The target is the transcriptional regulator MraZ from Alphaproteobacteria: MSLFLSTYINKIDRKGRVSVPSAFRAALTSQPTGGVIVFKSYTLPALEAYHRDRMQALSDSLDQLDLFSENQEDLAAALFADAQQLTWDPEGRIMIPDSFLAFAHLEDSVAFVGRGPTFQLWNPQRFEKHQEEARARIRSKKITLKLPAKEGAPV

The starting design is a 92-residue minibinder: SDDDADVLVYAWYSPKEGAFVVRIRFGPEYSDEEKRREIFEDIPVLLFDQIGMQGVFLRGQRYETEEHPEYIERTFRIPMTEEEYRLRLRGR

Structure prediction before any mutation:
């Protein structure tokens, strides 16, 4: 099982190559078949990055039933329209296609943002602004986190 | 009411289900689906800032919906072993 945590910022070279963080590469190579599937996010100015096996599991779910939330059918369409498998070179770098660079506004650097089972590629300044806007919304919209005392589920 | 919050978020690890559970209760002003979707982007930031929880991304996740006269509640179950849960809490 792949686990992607933390945020790493790496520079893009003049050829559009960028190092994938070693922790993320280790998580991607723990599988029988290597590779990361990258596609444009439907809702964010970012690229989504999925392990190949997770992408396959999503595809298999489409064949059985509409098990998806309101946005999952849109993600499935992206799987078949513009998703690309990217592999890294011996130095751990991937080549980001020009259309992806333009979509996510990637210029001189990329933020690799762990999302648990997946990760995202962001323009670092846009990611920071996105996080600040979320904090502002949390305050203004009175979004309140309730935690159980100790055990598990609240009742 | 004793809850002035417009959105209540409950989050916990369920060993029995092998999942991290996020339950969101949307107040009446969130009857519109687009408004509810906007909140999904705020949950990862909320969890990280308040409890150090990393890697929770709700868009594209399966969820169950309960509709009540005064609120809508959505429950996400994110498959996760207890070891993975502890690892995700070490982000602070």
């Amino acid at each position: 099982m792949s686990l992607f945590l933390s945020t790493y910022i790496n520079k893009i070279d003049r050829k559009g190559r960028v190092s994938v963080p070693s922790a993320f590469r280790a998580a991607l190579t723990s599988q029988p078949t290597g590779g990361v599937i990258v596609f444009k996010s439907y809702t964010l100015p970012a690229l989504e990055a999925y392990h190949r096996d997770r992408m396959q599991a999503l595809s298999d779910s489409l064949d059985q039933l509409d098990l998806f939330s309101e946005n999952q059918e849109d993600l499935a369409a992206a799987l078949f329209a513009d998703a690309q498998q990217l592999t890294w070179d011996p130095e751990g770098r991937i080549m980001i296609p020009d259309s992806f660079l333009a979509f996510a506004h990637l210029e001189d650097s990329v933020a690799f943002v762990g999302r648990g089972p997946t990760f995202q590629l962001w323009n670092p300044q846009r990611f920071e602004k996105h996080q600040e806007e979320a904090r502002a919304r949390i305050r203004s919209k009175k979004i309140t986190l309730k935690l159980p005392a100790k055990e598990g589920a609240p009742v | 009411s004793d809850d002035d919050a417009d959105v209540l978020v409950y989050a916990w690890y369920s060993p029995k289900e092998g999942a991290f559970v996020v339950r969101i209760r949307f107040g009446p002003e969130y009857s519109d689906e687009e408004k509810r979707r906007e909140i999904f982007e705020d949950i990862p930031v909320l969890l990280f800032d308040q409890i150090g929880m990393q890697g929770v991304f709700l868009r594209g996740q399966r969820y169950e919906t309960e509709e009540h006269p005064e609120y809508i509640e959505r429950t996400f179950r994110i498959p996760m072993t207890e070891e993975e849960y502890r690892l995700r809490l070490r982000g602070r």

The binder's first strand pairs with target T144–K146, while its first helix lies against target A134, R135, I138 and L145. A binder loop reaches target R115, and the second helix meets the target's N-terminus. Every structure and outcome here comes from computation, not measurement. Each step mutates the running best binder, initially the starting design, and only improvements carry forward.

## Step 1: V45L

Binder V45 rests against target A134, R135 and I138. What does a longer side chain do here?

Prediction: The mutation is predicted to be deleterious. Leucine reaches target Q131 but loses I138, suggesting that valine fits this helical surface better.

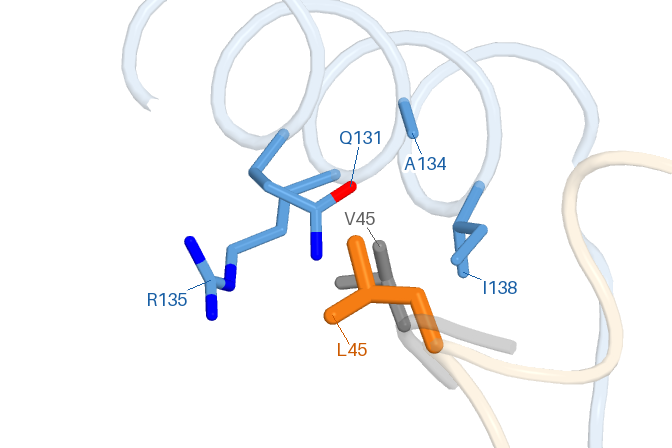
V45L is shown with the old side chain gray, the new one orange, and target Q131, A134, R135 and I138 blue. Only one of the repeated predictions is pictured each time, with dashes for its possible hydrogen bonds; the text counts only contacts that most of the models share.

## Step 2: G55A

In the binder loop, G55 only grazes target L5 and R115–P117. Does adding a methyl group matter?

Prediction: The predicted effect is positive, and G55A joins the running best. Alanine settles against target R115, perhaps filling a small gap and steadying the loop. Elsewhere, binder E38 gains a salt bridge to target K141.

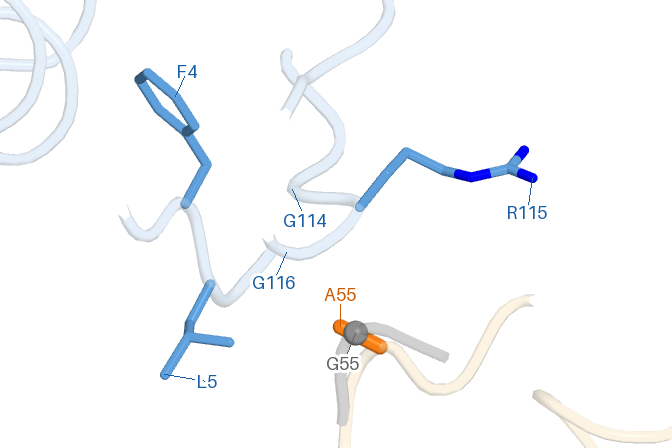
G55A appears beside target L5, R115 and G116.

## Step 3: V7Y+R62F+Y63R

Binder V7 touches target I143 and forms a backbone hydrogen bond with T144. Binder R62 has no stable partner, and Y63 brushes target F68. How do two new aromatics and an arginine fare?

Prediction: The set is computed to be unfavorable. Binder R63 gains a salt bridge to target E70, but position 7 loses its backbone bond. Disturbed strand pairing may outweigh the new charge pair.

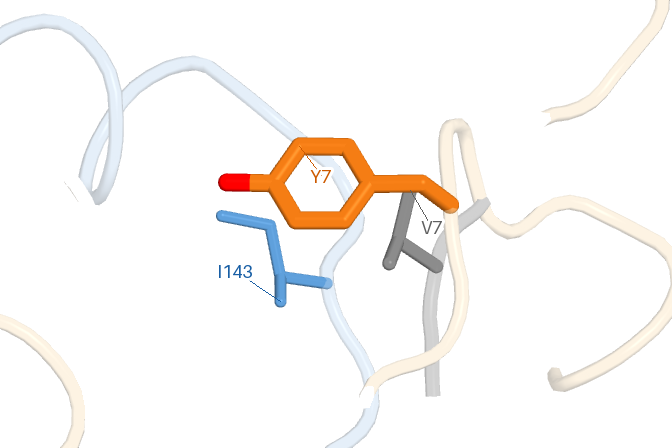
V7Y is shown with target I143.

## Step 4: V9L+W12A+E84V

Binder V9 pairs with target T144 and K146 and touches L145. Binder W12 lies against the target's tail, including P148 and P154, and binder E84 meets target L3. What follows when all three change?

Prediction: The predicted effect is strongly negative, with no reliable bound arrangement. Losing tryptophan's broad face against the prolines is a plausible cause, though it is not isolated.

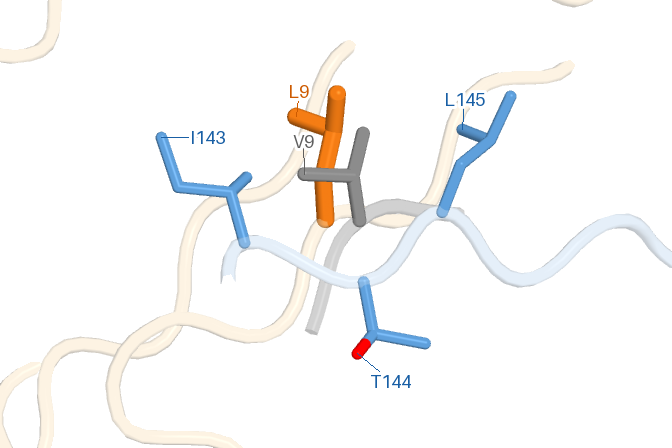
V9L is shown with target I143, T144 and L145.

## Step 5: V9L+Y10Q+L87T

Binder V9 touches target L145, binder Y10 contacts target K146 and P154, and binder L87 grazes target L3 and L5. How does V9L fare in this company?

Prediction: The combination is predicted to be strongly deleterious. Leucine keeps the strand pairing and threonine meets target L3, but glutamine loses target P154 and only skims K146. The missing aromatic ring may contribute, as may the extra bulk at position 9.

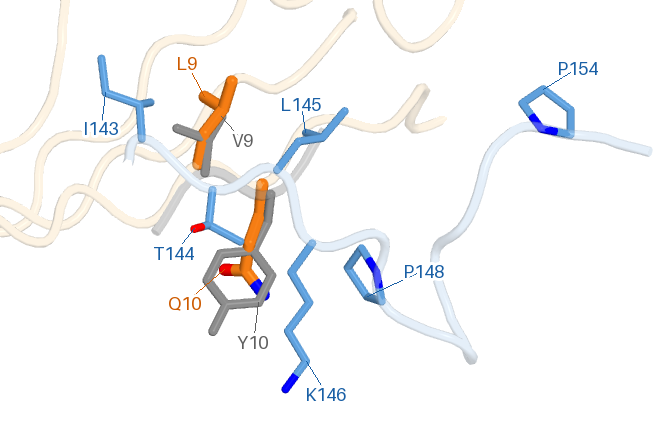
V9L+Y10Q appears beside target L145, K146 and P154.

## Step 6: Q54Y

Binder Q54 touches target L5 and hydrogen-bonds to the backbone of target S6. Can tyrosine take its place?

Prediction: The swap is computed to be strongly unfavorable. Tyrosine contacts both residues without the hydrogen bond, and binder D42 and V45 lose target A134 and R135, respectively. The ring may unsettle how the binder sits.

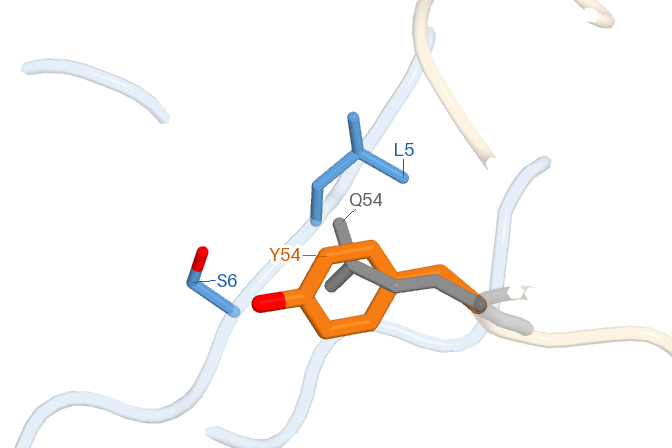
Q54Y is shown with target L5 and S6.

## Step 7: D32E+E38T+I78L

Binder E38 forms a salt bridge with target K141, while binder D32 and I78 make no lasting target contact. What happens when that bridge is removed alongside two conservative swaps?

Prediction: The set is predicted to be beneficial and carries forward. Threonine merely brushes target I143, but target K141 finds new partners in binder Y30 and, through a salt bridge, E34. This rearrangement may help, though no single mutation can be credited.

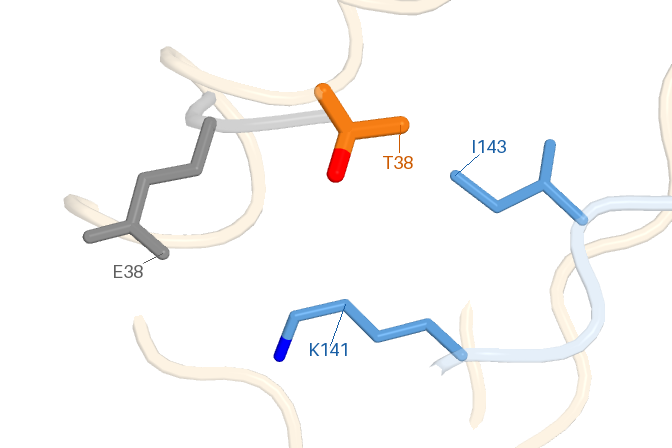
E38T appears beside target K141 and I143.

## Step 8: L46G

On the binder's first helix, L46 leans on target I138. What if its side chain disappears?

Prediction: A large negative effect is predicted. Glycine hardly reaches the target, and binder D42 loses target I138 and I143. The likely costs are lost hydrophobic packing and a less stable helix.

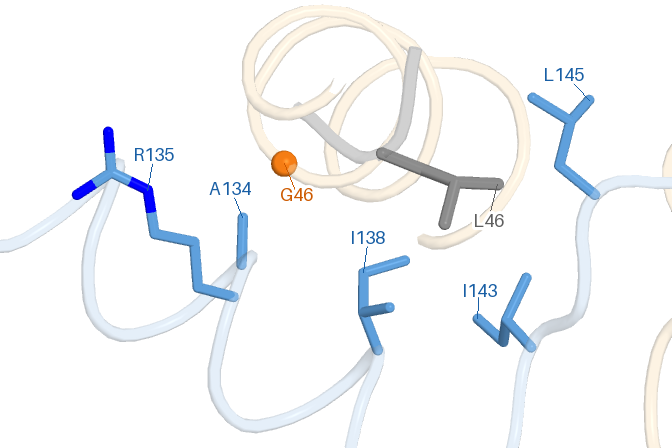
L46G is shown with target I138, I143 and L145.

## Step 9: V9Y+Y10R+Y30I

Binder V9 contacts target L145, binder Y10 meets target K146 and P154, and binder Y30 touches target K141. What comes of moving the strand's tyrosine back one place and replacing the loop's?

Prediction: The result is computed to be strongly unfavorable. Strand pairing survives and the new tyrosine spreads over target I143–L145, but arginine trades target P154 for V155, and isoleucine leaves target K141. Binder L47 also loses target L145, hinting that bulk at position 9 displaces helix packing.

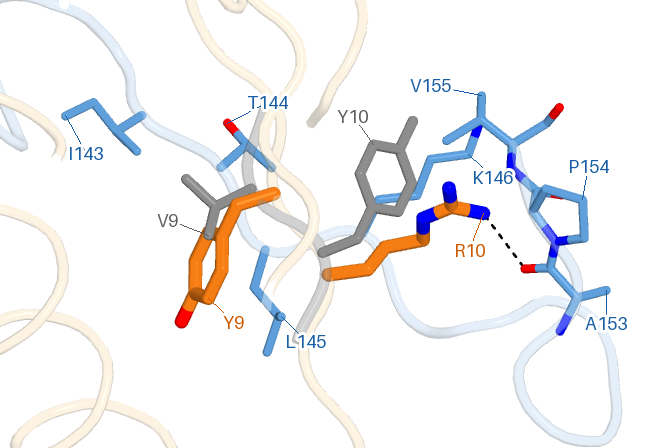
V9Y+Y10R appears beside target I143, L145, K146, P154 and V155.

## Step 10: R25W+Y30E+V45Q

Binder R25 has no regular partner, Y30 touches target K141, and binder V45 meets target A134, R135 and I138. How do a ring, an acid and an amide perform?

Prediction: They are predicted to be strongly deleterious. Tryptophan reaches target A153 and glutamate bridges to target K141, but the binder shifts and its E34 loses that lysine. Glutamine gives up target I138 for Q131, so the new contacts may not repay those lost.

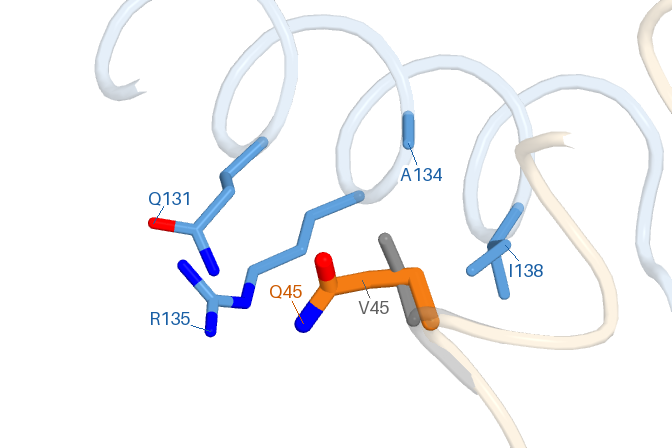
V45Q is shown with target Q131, A134, R135 and I138.

## Step 11: P44F+A55V+F57V

Binder A55 and F57 both lie against target R115, while binder P44 has no consistent target contact. What does redistributing their bulk do?

Prediction: The predicted effect is strongly negative, and the binder cannot be placed with confidence. Valine might be too large at 55 or too small at 57, but there are no contacts to settle this.

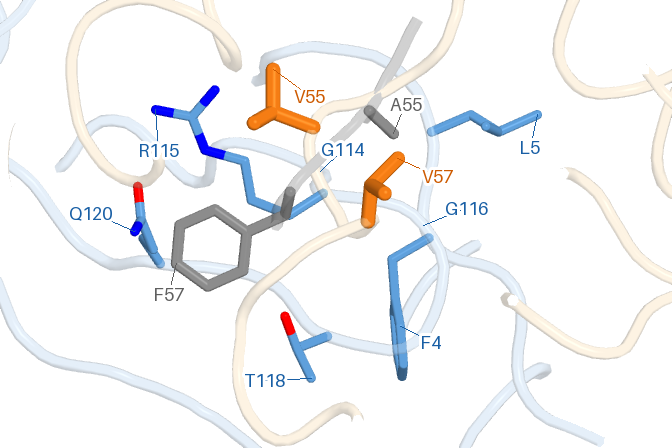
A55V+F57V appears with target L5, R115 and Q120.

## Step 12: R25K+D42T+L46V

Binder D42 forms a salt bridge with target R137 and touches A134, I138 and I143. Binder L46 also meets target I138, while binder R25 remains unengaged. Can these replacements do the same work?

Prediction: Together they are computed to be strongly unfavorable. Valine retains target I138, but threonine loses target A134 and reduces the salt bridge to a hydrogen bond. The missing charge may matter, as may placing two beta-branched residues in a helix.

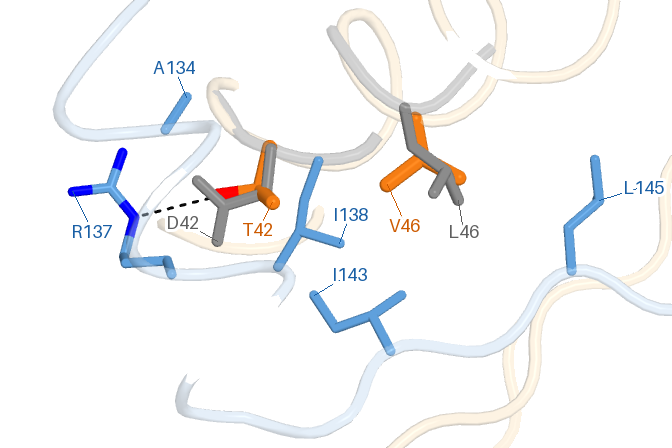
D42T+L46V is shown with target A134, R137 and I138.

## Step 13: G27Y+R37Q+L58F

Binder R37 sits against the similarly charged target R137, while binder G27 and L58 lack stable target contacts. What do a neutral amide and two aromatics bring?

Prediction: The set is computed to be favorable and enters the running best. Glutamine keeps the contact with target R137, plausibly relieving repulsion, and binder T38 gains a hydrogen bond to target K141, which leaves binder Y30 and E34. Neither aromatic engages the target steadily, though either could help indirectly.

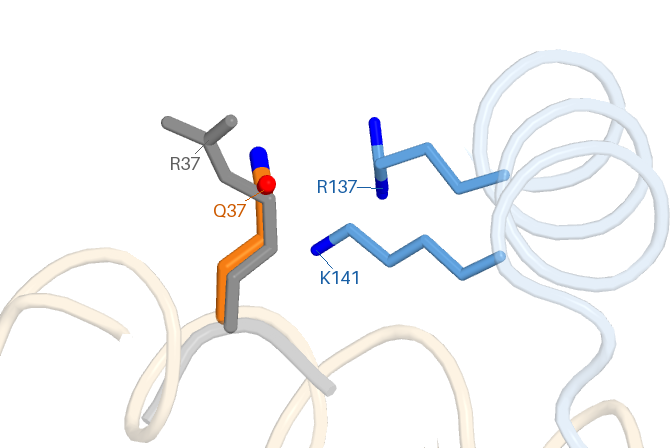
R37Q appears beside target R137 and K141.

## Step 14: V56K+F57Y+R59F

Binder V56 skims target R115, binder F57 rests on target R115 and P117, and binder R59 hydrogen-bonds to target T43. How does the loop take this remodelling?

Prediction: It is predicted to be strongly deleterious. The new phenylalanine finds target L75 and L79, but the hydrogen bond goes and tyrosine makes only glancing contacts. Looser packing and a lysine near the positive target R115 may both contribute.

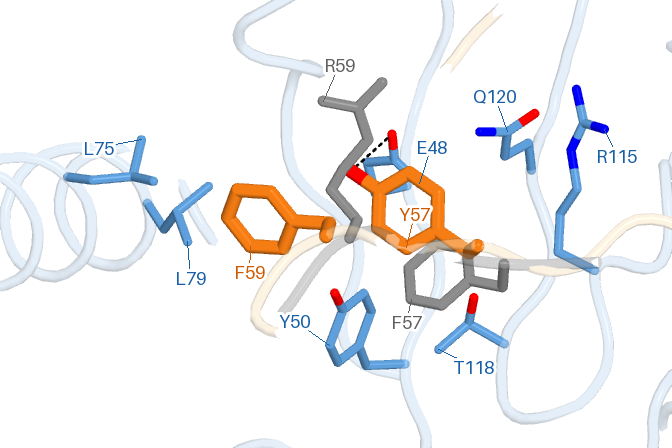
F57Y+R59F is shown with target E48, L75, L79 and R115.

## Step 15: A5K+R23K+Q54A

Binder A5 grazes target K141, K142 and T144, binder R23 touches target P154, and binder Q54 now only brushes target L5 and S6. Do these peripheral positions matter?

Prediction: The predicted effect is negative. Position 23 keeps its contact, position 54 disengages, and binder D6 loses its backbone bond to target K141. A new lysine near two target lysines may disturb the strand's end.

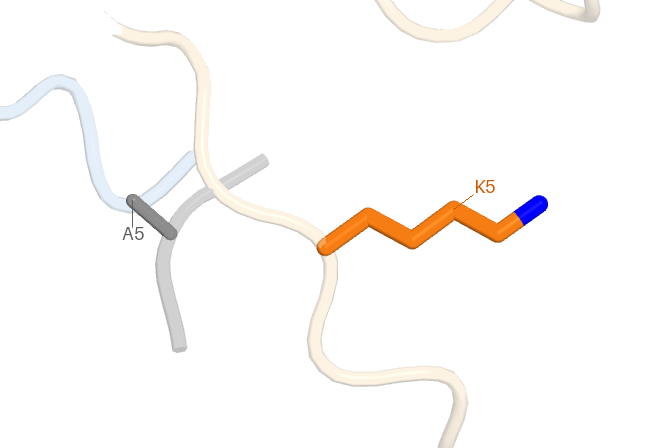
A5K is shown with the old binder laid onto the new pose and no target residue close enough to draw.

## Step 16: R25M+V45I+A55P

Binder R25 lacks a steady partner, V45 sits on target A134, R135 and I138, and binder A55 meets target R115. What does more nonpolar surface achieve?

Prediction: The combination is computed to be strongly unfavorable. Methionine reaches target P154 and isoleucine adds target Q131, yet proline scarcely meets target R115, and binder E41 loses its hydrogen bond to target H130. Proline may distort the loop, but its share is uncertain.

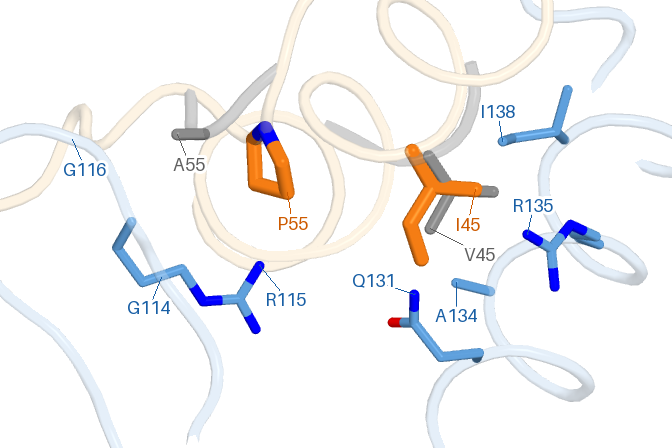
V45I+A55P appears beside target R115, Q131, R135 and I138.

## Step 17: R88Q

On the binder's second helix, R88 lightly touches target L3, L5, G116 and P117. How does a shorter, neutral residue compare?

Prediction: The mutation is predicted to be deleterious, although glutamine sits more closely against target L3 and L5. The cost may lie elsewhere: binder E41 loses its hydrogen bond to target H130, and binder D42 loses target I138.

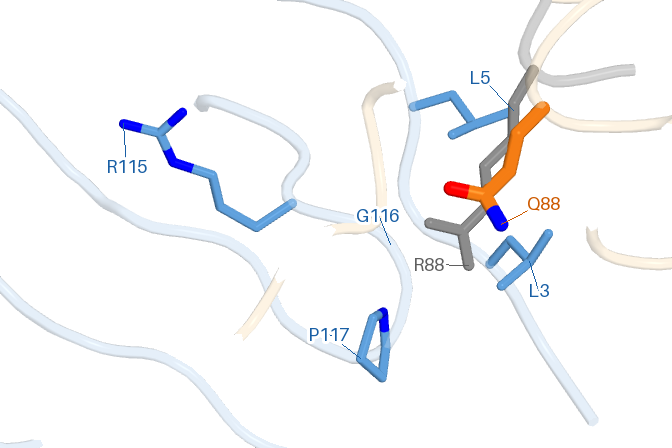
R88Q is shown with target L3, L5, G116 and P117.

## Step 18: V9W+T38Y+V45T

Binder V9 pairs with the target strand at L145, binder T38 hydrogen-bonds to target K141, and binder V45 contacts target A134, R135 and I138. What do two large rings and a hydroxyl group do?

Prediction: The predicted effect is strongly negative, and no dependable complex emerges. Crowding at position 9 would fit the earlier steps, but remains a guess.

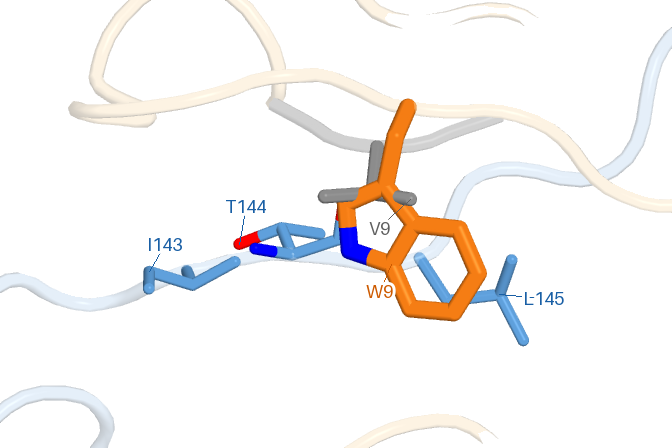
V9W appears with target I143, T144 and L145.

## The overall best

The design from step 13 carries G27Y+D32E+R37Q+E38T+G55A+L58F+I78L. It is computed to be far more favorable than the start, with a confidently predicted interface.

Its sequence is: SDDDADVLVYAWYSPKEGAFVVRIRFYPEYSEEEKRQTIFEDIPVLLFDQIGMQAVFFRGQRYETEEHPEYIERTFRLPMTEEEYRLRLRGR

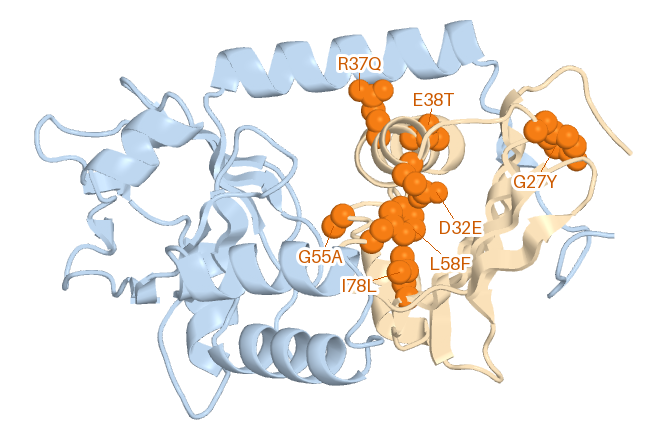
The final complex shows the target in pale blue and the binder in pale orange, with side chains that differ from the start as orange spheres.

The predictions favor a binder strand that pairs with target T144–K146, with compact valines at 7 and 9 and aromatics at 10 and 12 against the target's tail. Every design with a larger residue at 9 fares much worse, although that change always has company.

Along the binder's first helix, they favor valine at 45 and leucine at 46 against target I138, acids at 41 and 42 facing target R137, and neutral polar residues at 37 and 38. In the binder loop, they favor glutamine at 54, with a small alanine at 55 and phenylalanine at 57 against target R115. Arginine is preferred to glutamine at 88.

The predictions argue against glycine at 46, leucine at 45 and tyrosine at 54. Less directly, they discourage side chains larger than alanine at 55, positive charges beside the target's arginines and lysines, and new peripheral contacts bought at the expense of the central strand and helix.